The starting design is a 79-residue minibinder that rests two helices and the loop between them against a bacterial DUF2958 domain-containing protein.

Target: MELITKELERKFSNYPIYSQKSMMLDAKVIVKYFNPMGAGTWLVTEAEQLLDGDWKFFGYMHIFEWEWGYVLLSELQEVKLPFGLGIERDLHLADDVTVRNCILK

Starting design: GIDIQIVNVEFQILMLSFRLRRLRAYVYGGDEDFDPSYYDDDDDDDHDAYAHITRTISRLTFLRARLAALQALKRILDQ

Predicted structure:
Amino acid sequence: MELITKELERKFSNYPIYSQKSMMLDAKVIVKYFNPMGAGTWLVTEAEQLLDGDWKFFGYMHIFEWEWGYVLLSELQEVKLPFGLGIERDLHLADDVTVRNCILK
Amino acid sequence: GIDIQIVNVEFQILMLSFRLRRLRAYVYGGDEDFDPSYYDDDDDDDHDAYAHITRTISRLTFLRARLAALQALKRILDQ
Repeated sequence: MELITKELERKFSNYPIYSQKSMMLDAKVIVKYFNPMGAGTWLVTEAEQLLDGDWKFFGYMHIFEWEWGYVLLSELQEVKLPFGLGIERDLHLADDVTVRNCILK
Repeated sequence: GIDIQIVNVEFQILMLSFRLRRLRAYVYGGDEDFDPSYYDDDDDDDHDAYAHITRTISRLTFLRARLAALQALKRILDQ
């Protein structure tokens, strides 16, 4: 599935890296990625495209524990799971949802 | 099941391995794109980066041991 779309690129033009630093858990989640088979959730609040065309995502994410961090689009795309599955984008993310709202659910 | 647990641990190892690579690029290569102190309120940036590396290595060490244990258990269960 496509992890970055033209719509998301347009949204991230308003949410570059550092743009939501003061908001902490009240930062707006622009896109949510997840591992459909277990651990792995990325609540992306800010992003910028790198010079080589890759994307740097910043957000609140759970790999081992919840923490703020970075992940690259290319790194998410490298994940190969059983049955041909990979990292997925949440297609039902509510508009204007915050990190706090996502982790309380 | 044990197969799903193995898949999850392998996934965690992969993602933490990417993180370690980025941290080392920042600390030893001067690649400022991945400064780990963005939401860190500690004022010592060099110490913070080394702390992040140490924590990541510790998590990887734990996960690799867990993977080996799960693989050994799977061999027993598959007999």

The binder's first helix crosses the target's nonpolar W42, I63 and V79 and pairs arginines with its E67 and E75. The loop lays aromatic rings against target F58, W68 and Y70, while the second helix covers target F64. All structures and outcomes here are computed predictions, with no affinity measured. Each variant makes substitutions in the parent, the best binder design so far.

What happens with D to E at position 78, where the second helix has no lasting contact with the target? Predicted binding is essentially unchanged, and the parent stays. The glutamate keeps the charge and likewise holds no contact.

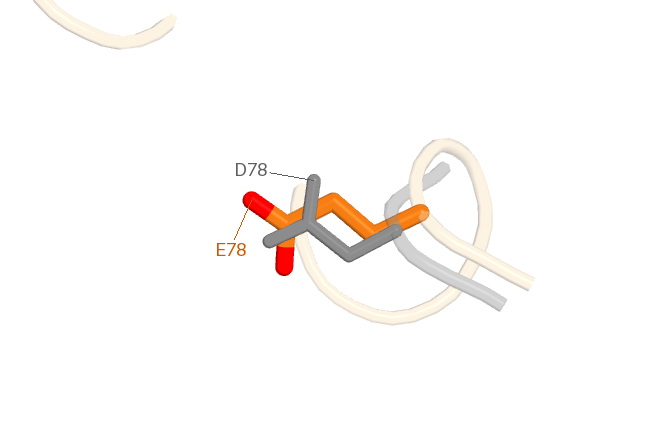
D to E at position 78, with the old side chain gray and the new orange; target residues, blue in close-ups, are too distant to appear here. Only one of the repeated predictions is pictured each time, with dashes for its possible hydrogen bonds; some don't hold up in repeat predictions, and the text doesn't count them.

Binder N8 grazes target N35 and M37 to A39, while the backbone of binder D33 hydrogen-bonds to target K56. How does a variant fare with N to S at position 8 and D to W at position 33? Predicted binding is weaker, so neither is kept. The tryptophan retains the backbone bond and lies against target K56 and L72, but the serine has no stable partner, and packing against target I63 and E46 thins. Shortening residue 8 or removing a negative charge beside a lysine could each be responsible.

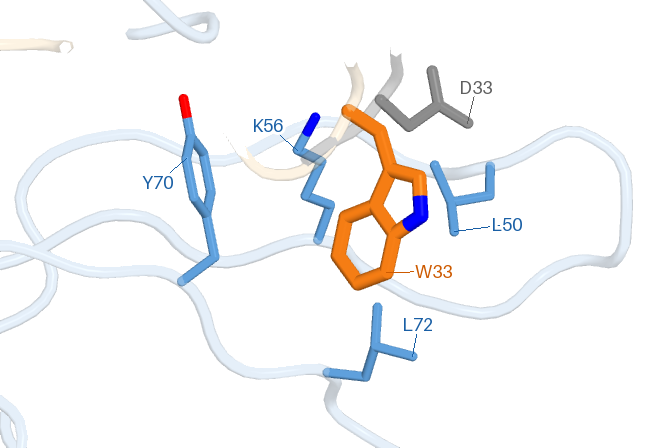
D to W at position 33, with target L50, K56, Y70 and L72.

On the second helix, binder F62 rests against target F64. What follows from F to I at position 62? Predicted binding is stronger, and this variant becomes the parent. The isoleucine has no persistent contact in this model, but binder Q12 and L16 now reach target F64, while some contacts with target I63, K56 and E67 lapse. Removing the ring may let F64 settle nearer the first helix.

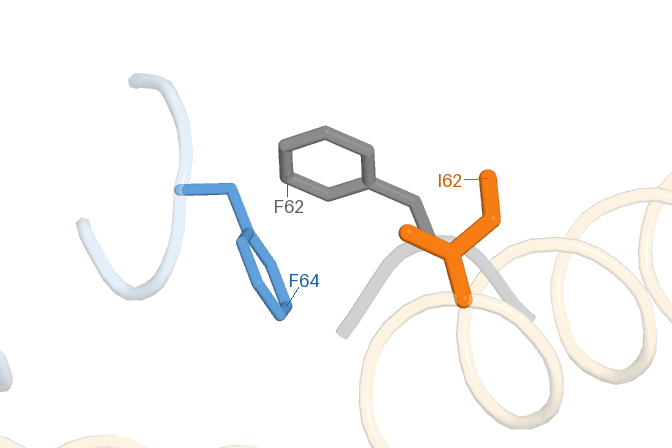
F to I at position 62, beside target F64.

Binder Y39 lies against target F58 and W68 to Y70, and binder R59 touches target F64 and forms a salt bridge with E65. What comes of Y to Q at position 39 with R to V at position 59? The variant has far weaker predicted binding and is dropped. The glutamine keeps only target W68, the valine holds no contact, and binder L63 slips off target F64. Both sites give up interactions, so this pair alone cannot apportion the loss.

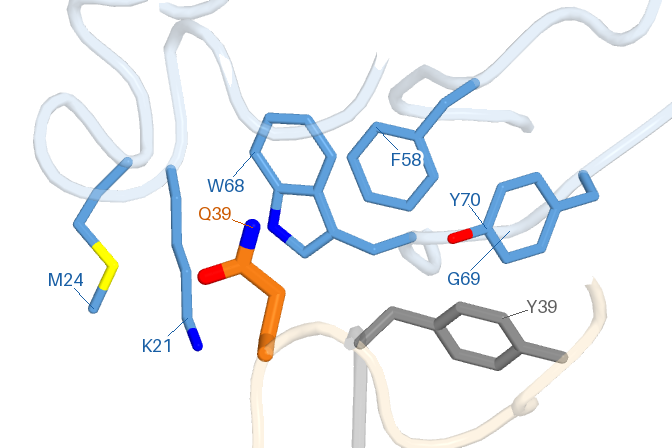
Y to Q at position 39, with target residues including F58, W68, G69 and Y70.

Binder F11 sits among target A39, G40, W42, I63 and V79, and binder R59 still meets target F64 and E65. How about F to L at position 11 with R to Y at position 59? Together they give stronger predicted binding, and both carry forward. The leucine touches target N35 and V79, while the tyrosine lies against target F64 and E65 and hydrogen-bonds to the latter. Binder N8 gains hydrogen bonds to target N35 and the M37 backbone, and binder I4 reaches M37, although binder Q12, L14 and L16 lose some packing. A smaller residue 11 may let the start of the helix approach, but neither substitution is tested alone.

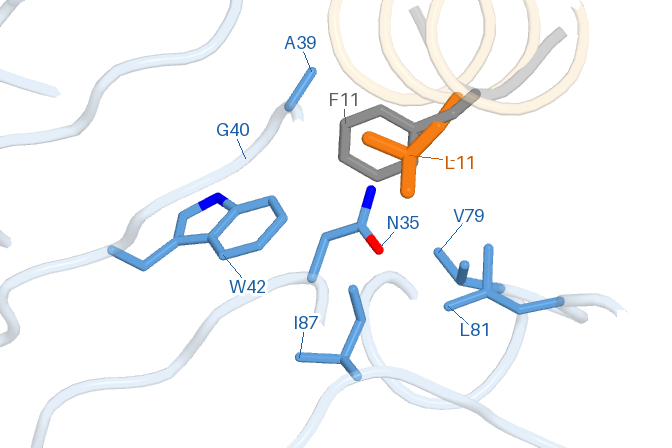
F to L at position 11, with target residues including N35, A39, W42 and V79.

In this parent, binder Y39 leans on target F58 and W68. What does Y to Q at position 39 do by itself? Predicted binding holds about level, and the parent is retained. The glutamine merely brushes target K21 and M24, so the ring seems dispensable here. That points to the valine at position 59 as the cause of the earlier large loss, though the parent has changed since.

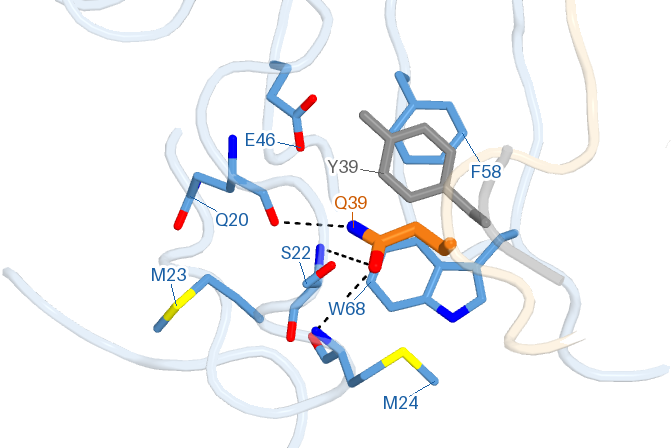
Y to Q at position 39, with target residues including M24, E46, F58 and W68.

Binder I4 touches target M37, while binder N8 hydrogen-bonds to target N35 and the backbone of M37 and A39. What is the effect of I to R at position 4 with N to M at position 8? Predicted binding weakens, and the pair is discarded. The arginine stays against target M37 and adds a bond to its backbone. The methionine still meets target G38 and A39 but cannot reproduce the amide's hydrogen bonds, which is the likelier source of the loss.

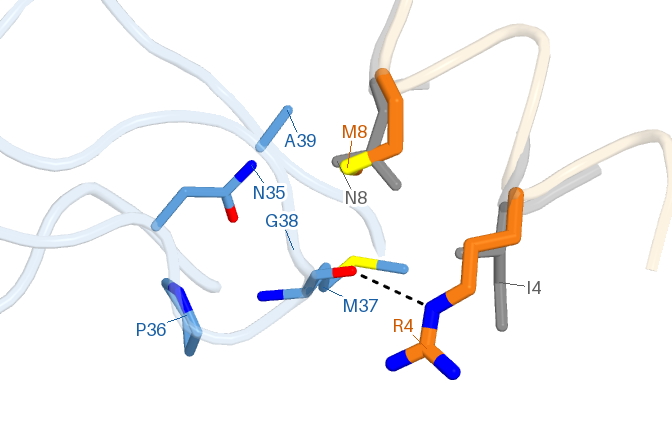
N to M at position 8 and I to R at position 4, with target N35 through A39.

Binder V7 touches target P82, and binder D33 has its backbone bond to target K56. Does anything change with V to W at position 7 and D to E at position 33? Predicted binding stays much the same, so the parent stands. The tryptophan adds contact with target M37, and the glutamate forms a salt bridge with K56. These extra contacts bring no evident benefit, perhaps because they barely repay the cost of displacing water and ordering larger side chains.

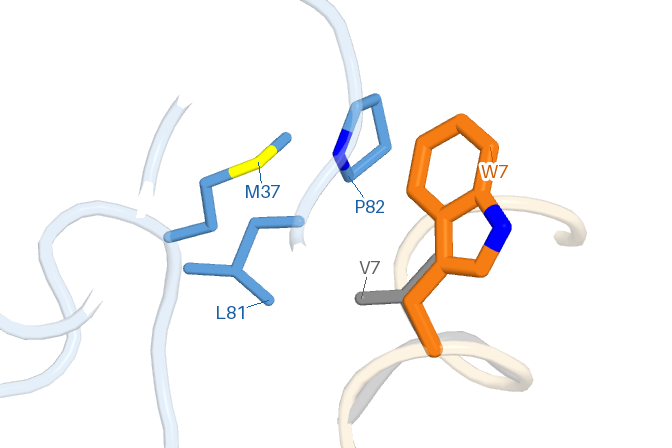
V to W at position 7, with target M37, L81 and P82.

Binder Q12 lies against target A39 and I63 and hydrogen-bonds to the I63 backbone. What results from Q to V at position 12, together with V to F at position 7 beside target P82? Predicted binding is much weaker, and neither is adopted. The phenylalanine keeps the proline contact. The new valine touches target I63 and F64, but its side chain cannot hydrogen-bond, and binder N8 and I62 lose packing on target A39 and F64, respectively. Losing the glutamine's polar anchor is a plausible cause, though it is not isolated.

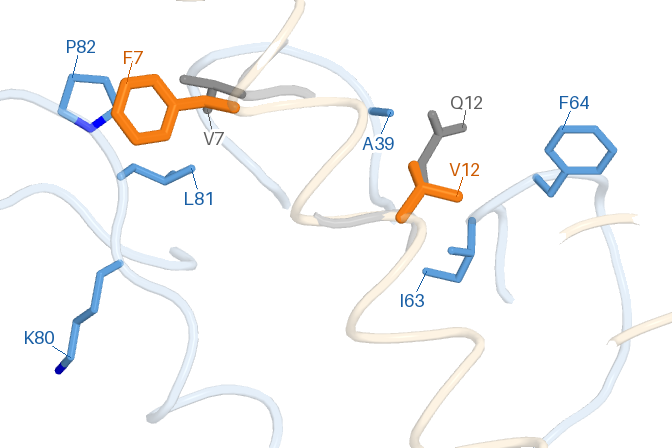
Q to V at position 12 and V to F at position 7, with target residues including A39, I63, F64 and P82.

Binder L14 only skims target E78 and V79. Where does L to Q at position 14 lead? There is no appreciable shift in predicted binding, and the leucine stays. The glutamine skims the same residues, as might be expected at an edge position that accepts polar or nonpolar side chains.

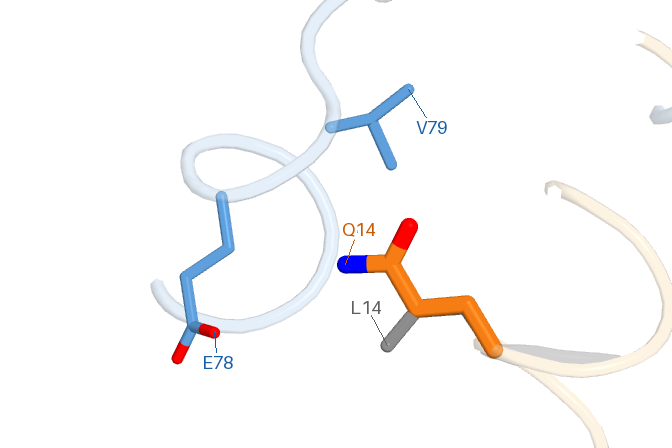
L to Q at position 14, with target E78 and V79.

Midway along the first helix, binder M15 meets target W42 and I63, and binder F18 meets target E75. What do M to F at position 15 and F to L at position 18 bring? They strengthen predicted binding, making this the new parent. The ring at 15 keeps the methionine's partners and also reaches target V71, E75, L76 and V79, while the leucine stays on E75. Binder R19 gains a hydrogen bond to the target W68 backbone, although binder L11 leaves target V79 and binder R55 loses a salt bridge with target E67. Better filling of a largely nonpolar pocket probably helps, with the smaller residue 18 possibly making room.

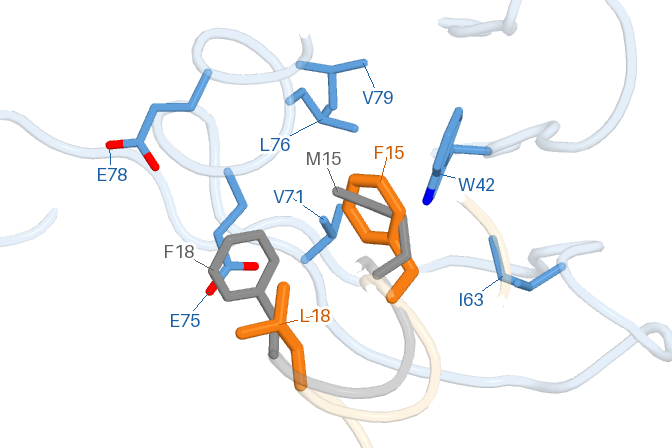
M to F at position 15 and F to L at position 18, with target residues including W42, I63, V71, E75, L76 and V79.

Binder R24 has no regular target partner, while binder Y39 lies against target F58 and W68 to Y70. How do R to Q at position 24 and Y to W at position 39 compare with the parent? The two designs are about even in predicted binding, and the parent remains. The glutamine is also unengaged, and the tryptophan covers the same residues as the tyrosine, apparently gaining nothing from its size.

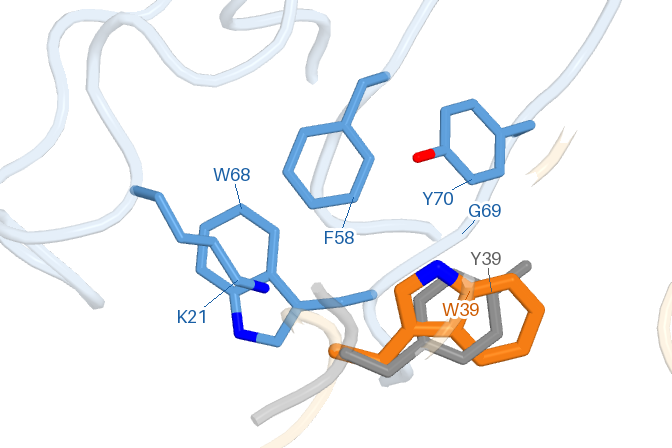
Y to W at position 39, with target K21, F58, W68, G69 and Y70.

Binder Q12 holds target A39 and I63, and binder F34 nestles against target K56, Y70 and L72. What happens with Q to Y at position 12 and F to I at position 34? Predicted binding becomes far weaker, and the variant is set aside. Its placement on the target is too uncertain for new contacts to be read. A bulky ring might crowd the glutamine's site, or isoleucine might underfill the loop's, but both ideas are conjecture.

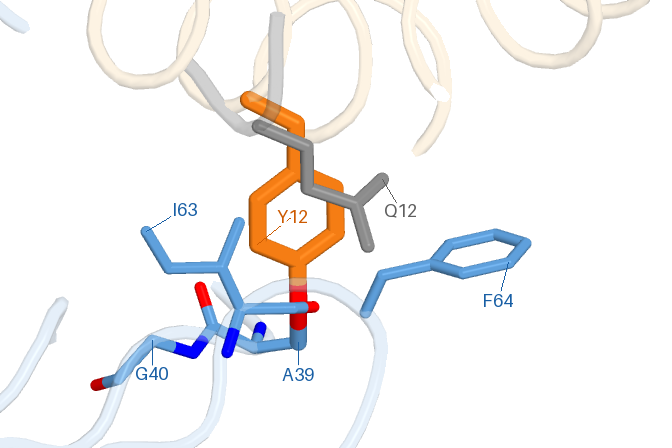
Q to Y at position 12, with target A39, G40, I63 and F64.

What if Y to W at position 39, on the target patch around F58 and W68, is instead paired with H to Q at position 52, which has no settled contact? Predicted binding is comparable to the parent's, and neither is kept. The tryptophan now touches only target W68, the glutamine stays free, and binder R55 regains its salt bridge with target E67. Broad contact at position 39 again appears unnecessary.

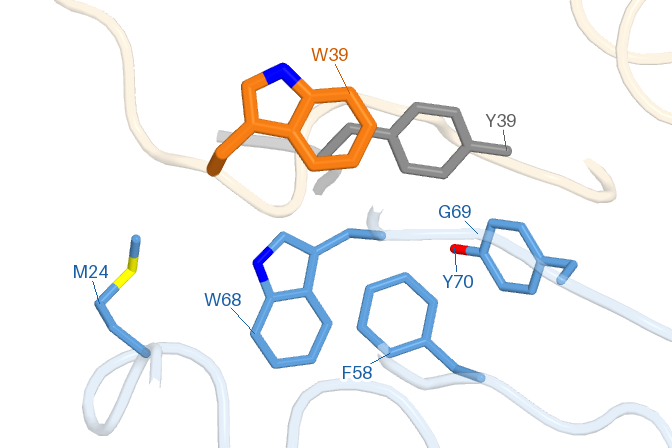
Y to W at position 39, with target M24, F58, W68, G69 and Y70.

Binder V7 rests on target P82, whereas binder I57 makes no sustained target contact. What is the result of V to A at position 7 with I to T at position 57? Predicted binding hardly moves, leaving the parent in place. Alanine still reaches the proline, and threonine finds no partner. Binder N8 loses its bond to the target A39 backbone, suggesting that this particular bond can be spared.

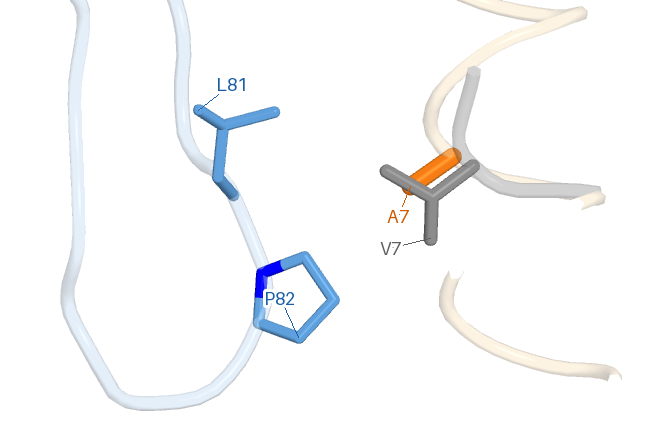
V to A at position 7, with target L81 and P82.

Binder N8 hydrogen-bonds to target N35, M37 and A39, and the backbone of binder D35 bonds to target Y70. How does the design respond to N to Y at position 8 with D to N at position 35? Weaker predicted binding rules the pair out. The tyrosine lies against target A39 without the old hydrogen bonds, binder L11 leaves target N35, and the new asparagine scarcely reaches target Y70. This fits a preference for asparagine at position 8, although every replacement there comes with a second substitution.

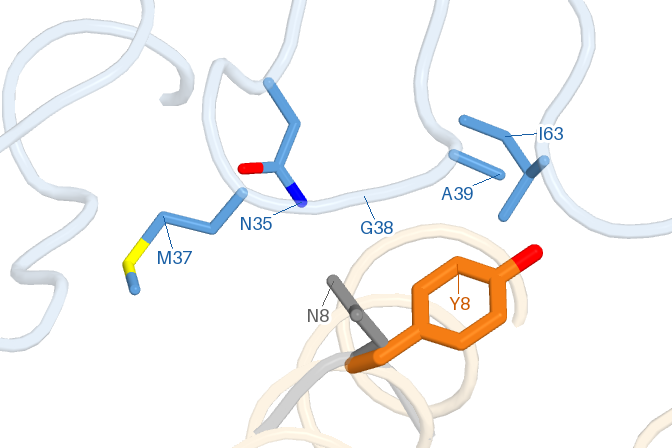
N to Y at position 8, with target N35, M37, G38, A39 and I63.

In the current parent, binder I62 touches target F64. What does I to V at position 62 do? It leaves predicted binding about where it was, and the isoleucine stays. Valine keeps the contact, so a slightly shorter branched side chain seems sufficient.

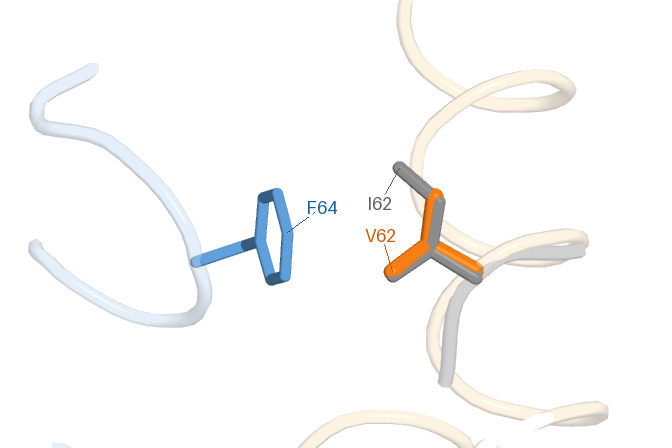
I to V at position 62, beside target F64.

Binder L63 presses on target F64, which binder R66 only brushes. What comes of L to F at position 63 with R to T at position 66? Predicted binding is weaker by a wide margin, and the parent is kept. The phenylalanine still meets target F64, while the threonine has no consistent contact. On the first helix, binder F15, L16 and R19 lose contacts with target E75, I63 and W68, respectively. The larger ring may shift how the helices sit, though the loss of the arginine could also matter.

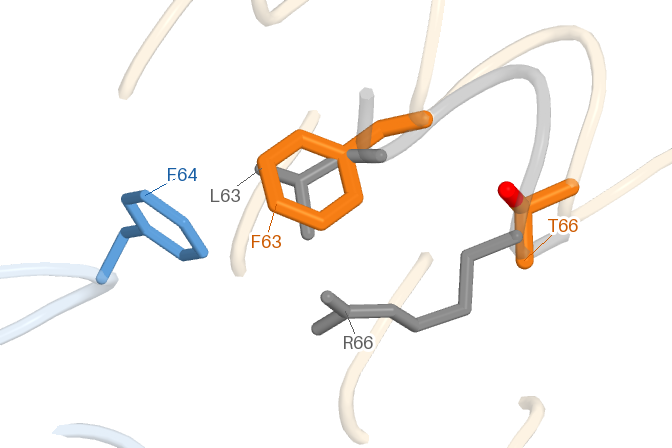
L to F at position 63 and R to T at position 66, beside target F64.

The best design overall carries F to L at position 11, M to F at position 15, F to L at position 18, R to Y at position 59 and F to I at position 62. Its predicted binding is far stronger than the starting design's, and its interface is modelled with confidence.

Final design: GIDIQIVNVELQILFLSLRLRRLRAYVYGGDEDFDPSYYDDDDDDDHDAYAHITRTISYLTILRARLAALQALKRILDQ

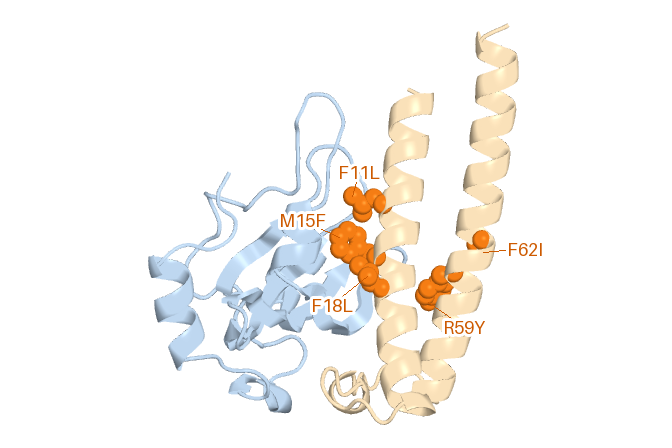
The final complex, with the target pale blue, the binder pale orange and the side chains that differ from the start as orange spheres.

Against this target, the predictions favor a first helix that combines a nonpolar center with polar anchors. Phenylalanine at binder position 15 fills the pocket around target W42, I63, V71, L76 and V79, flanked by leucines at 11 and 18, though each arrived as half of a pair. Binder N8 and Q12 offer amides to the target's loop backbone, and binder R19 and R22, never varied, pair with target E67 and E75. Around target F64, the favored second helix has tyrosine at 59, isoleucine or valine at 62, and leucine at 63. The binder's loop keeps F34 against target Y70 and L72, and the unvaried Y38 against target F58 and E46.

Binder positions 7, 14 and 39 accept quite different side chains without a predicted gain, and the substitutions at 24, 52, 57 and 78, away from the contacts, appear neutral. The predictions disfavor phenylalanine at 62. On the less direct evidence of paired substitutions, they also argue against replacing the amides at 8 and 12, putting valine at 59, removing the ring at 34, or combining a ring at 63 with threonine at 66.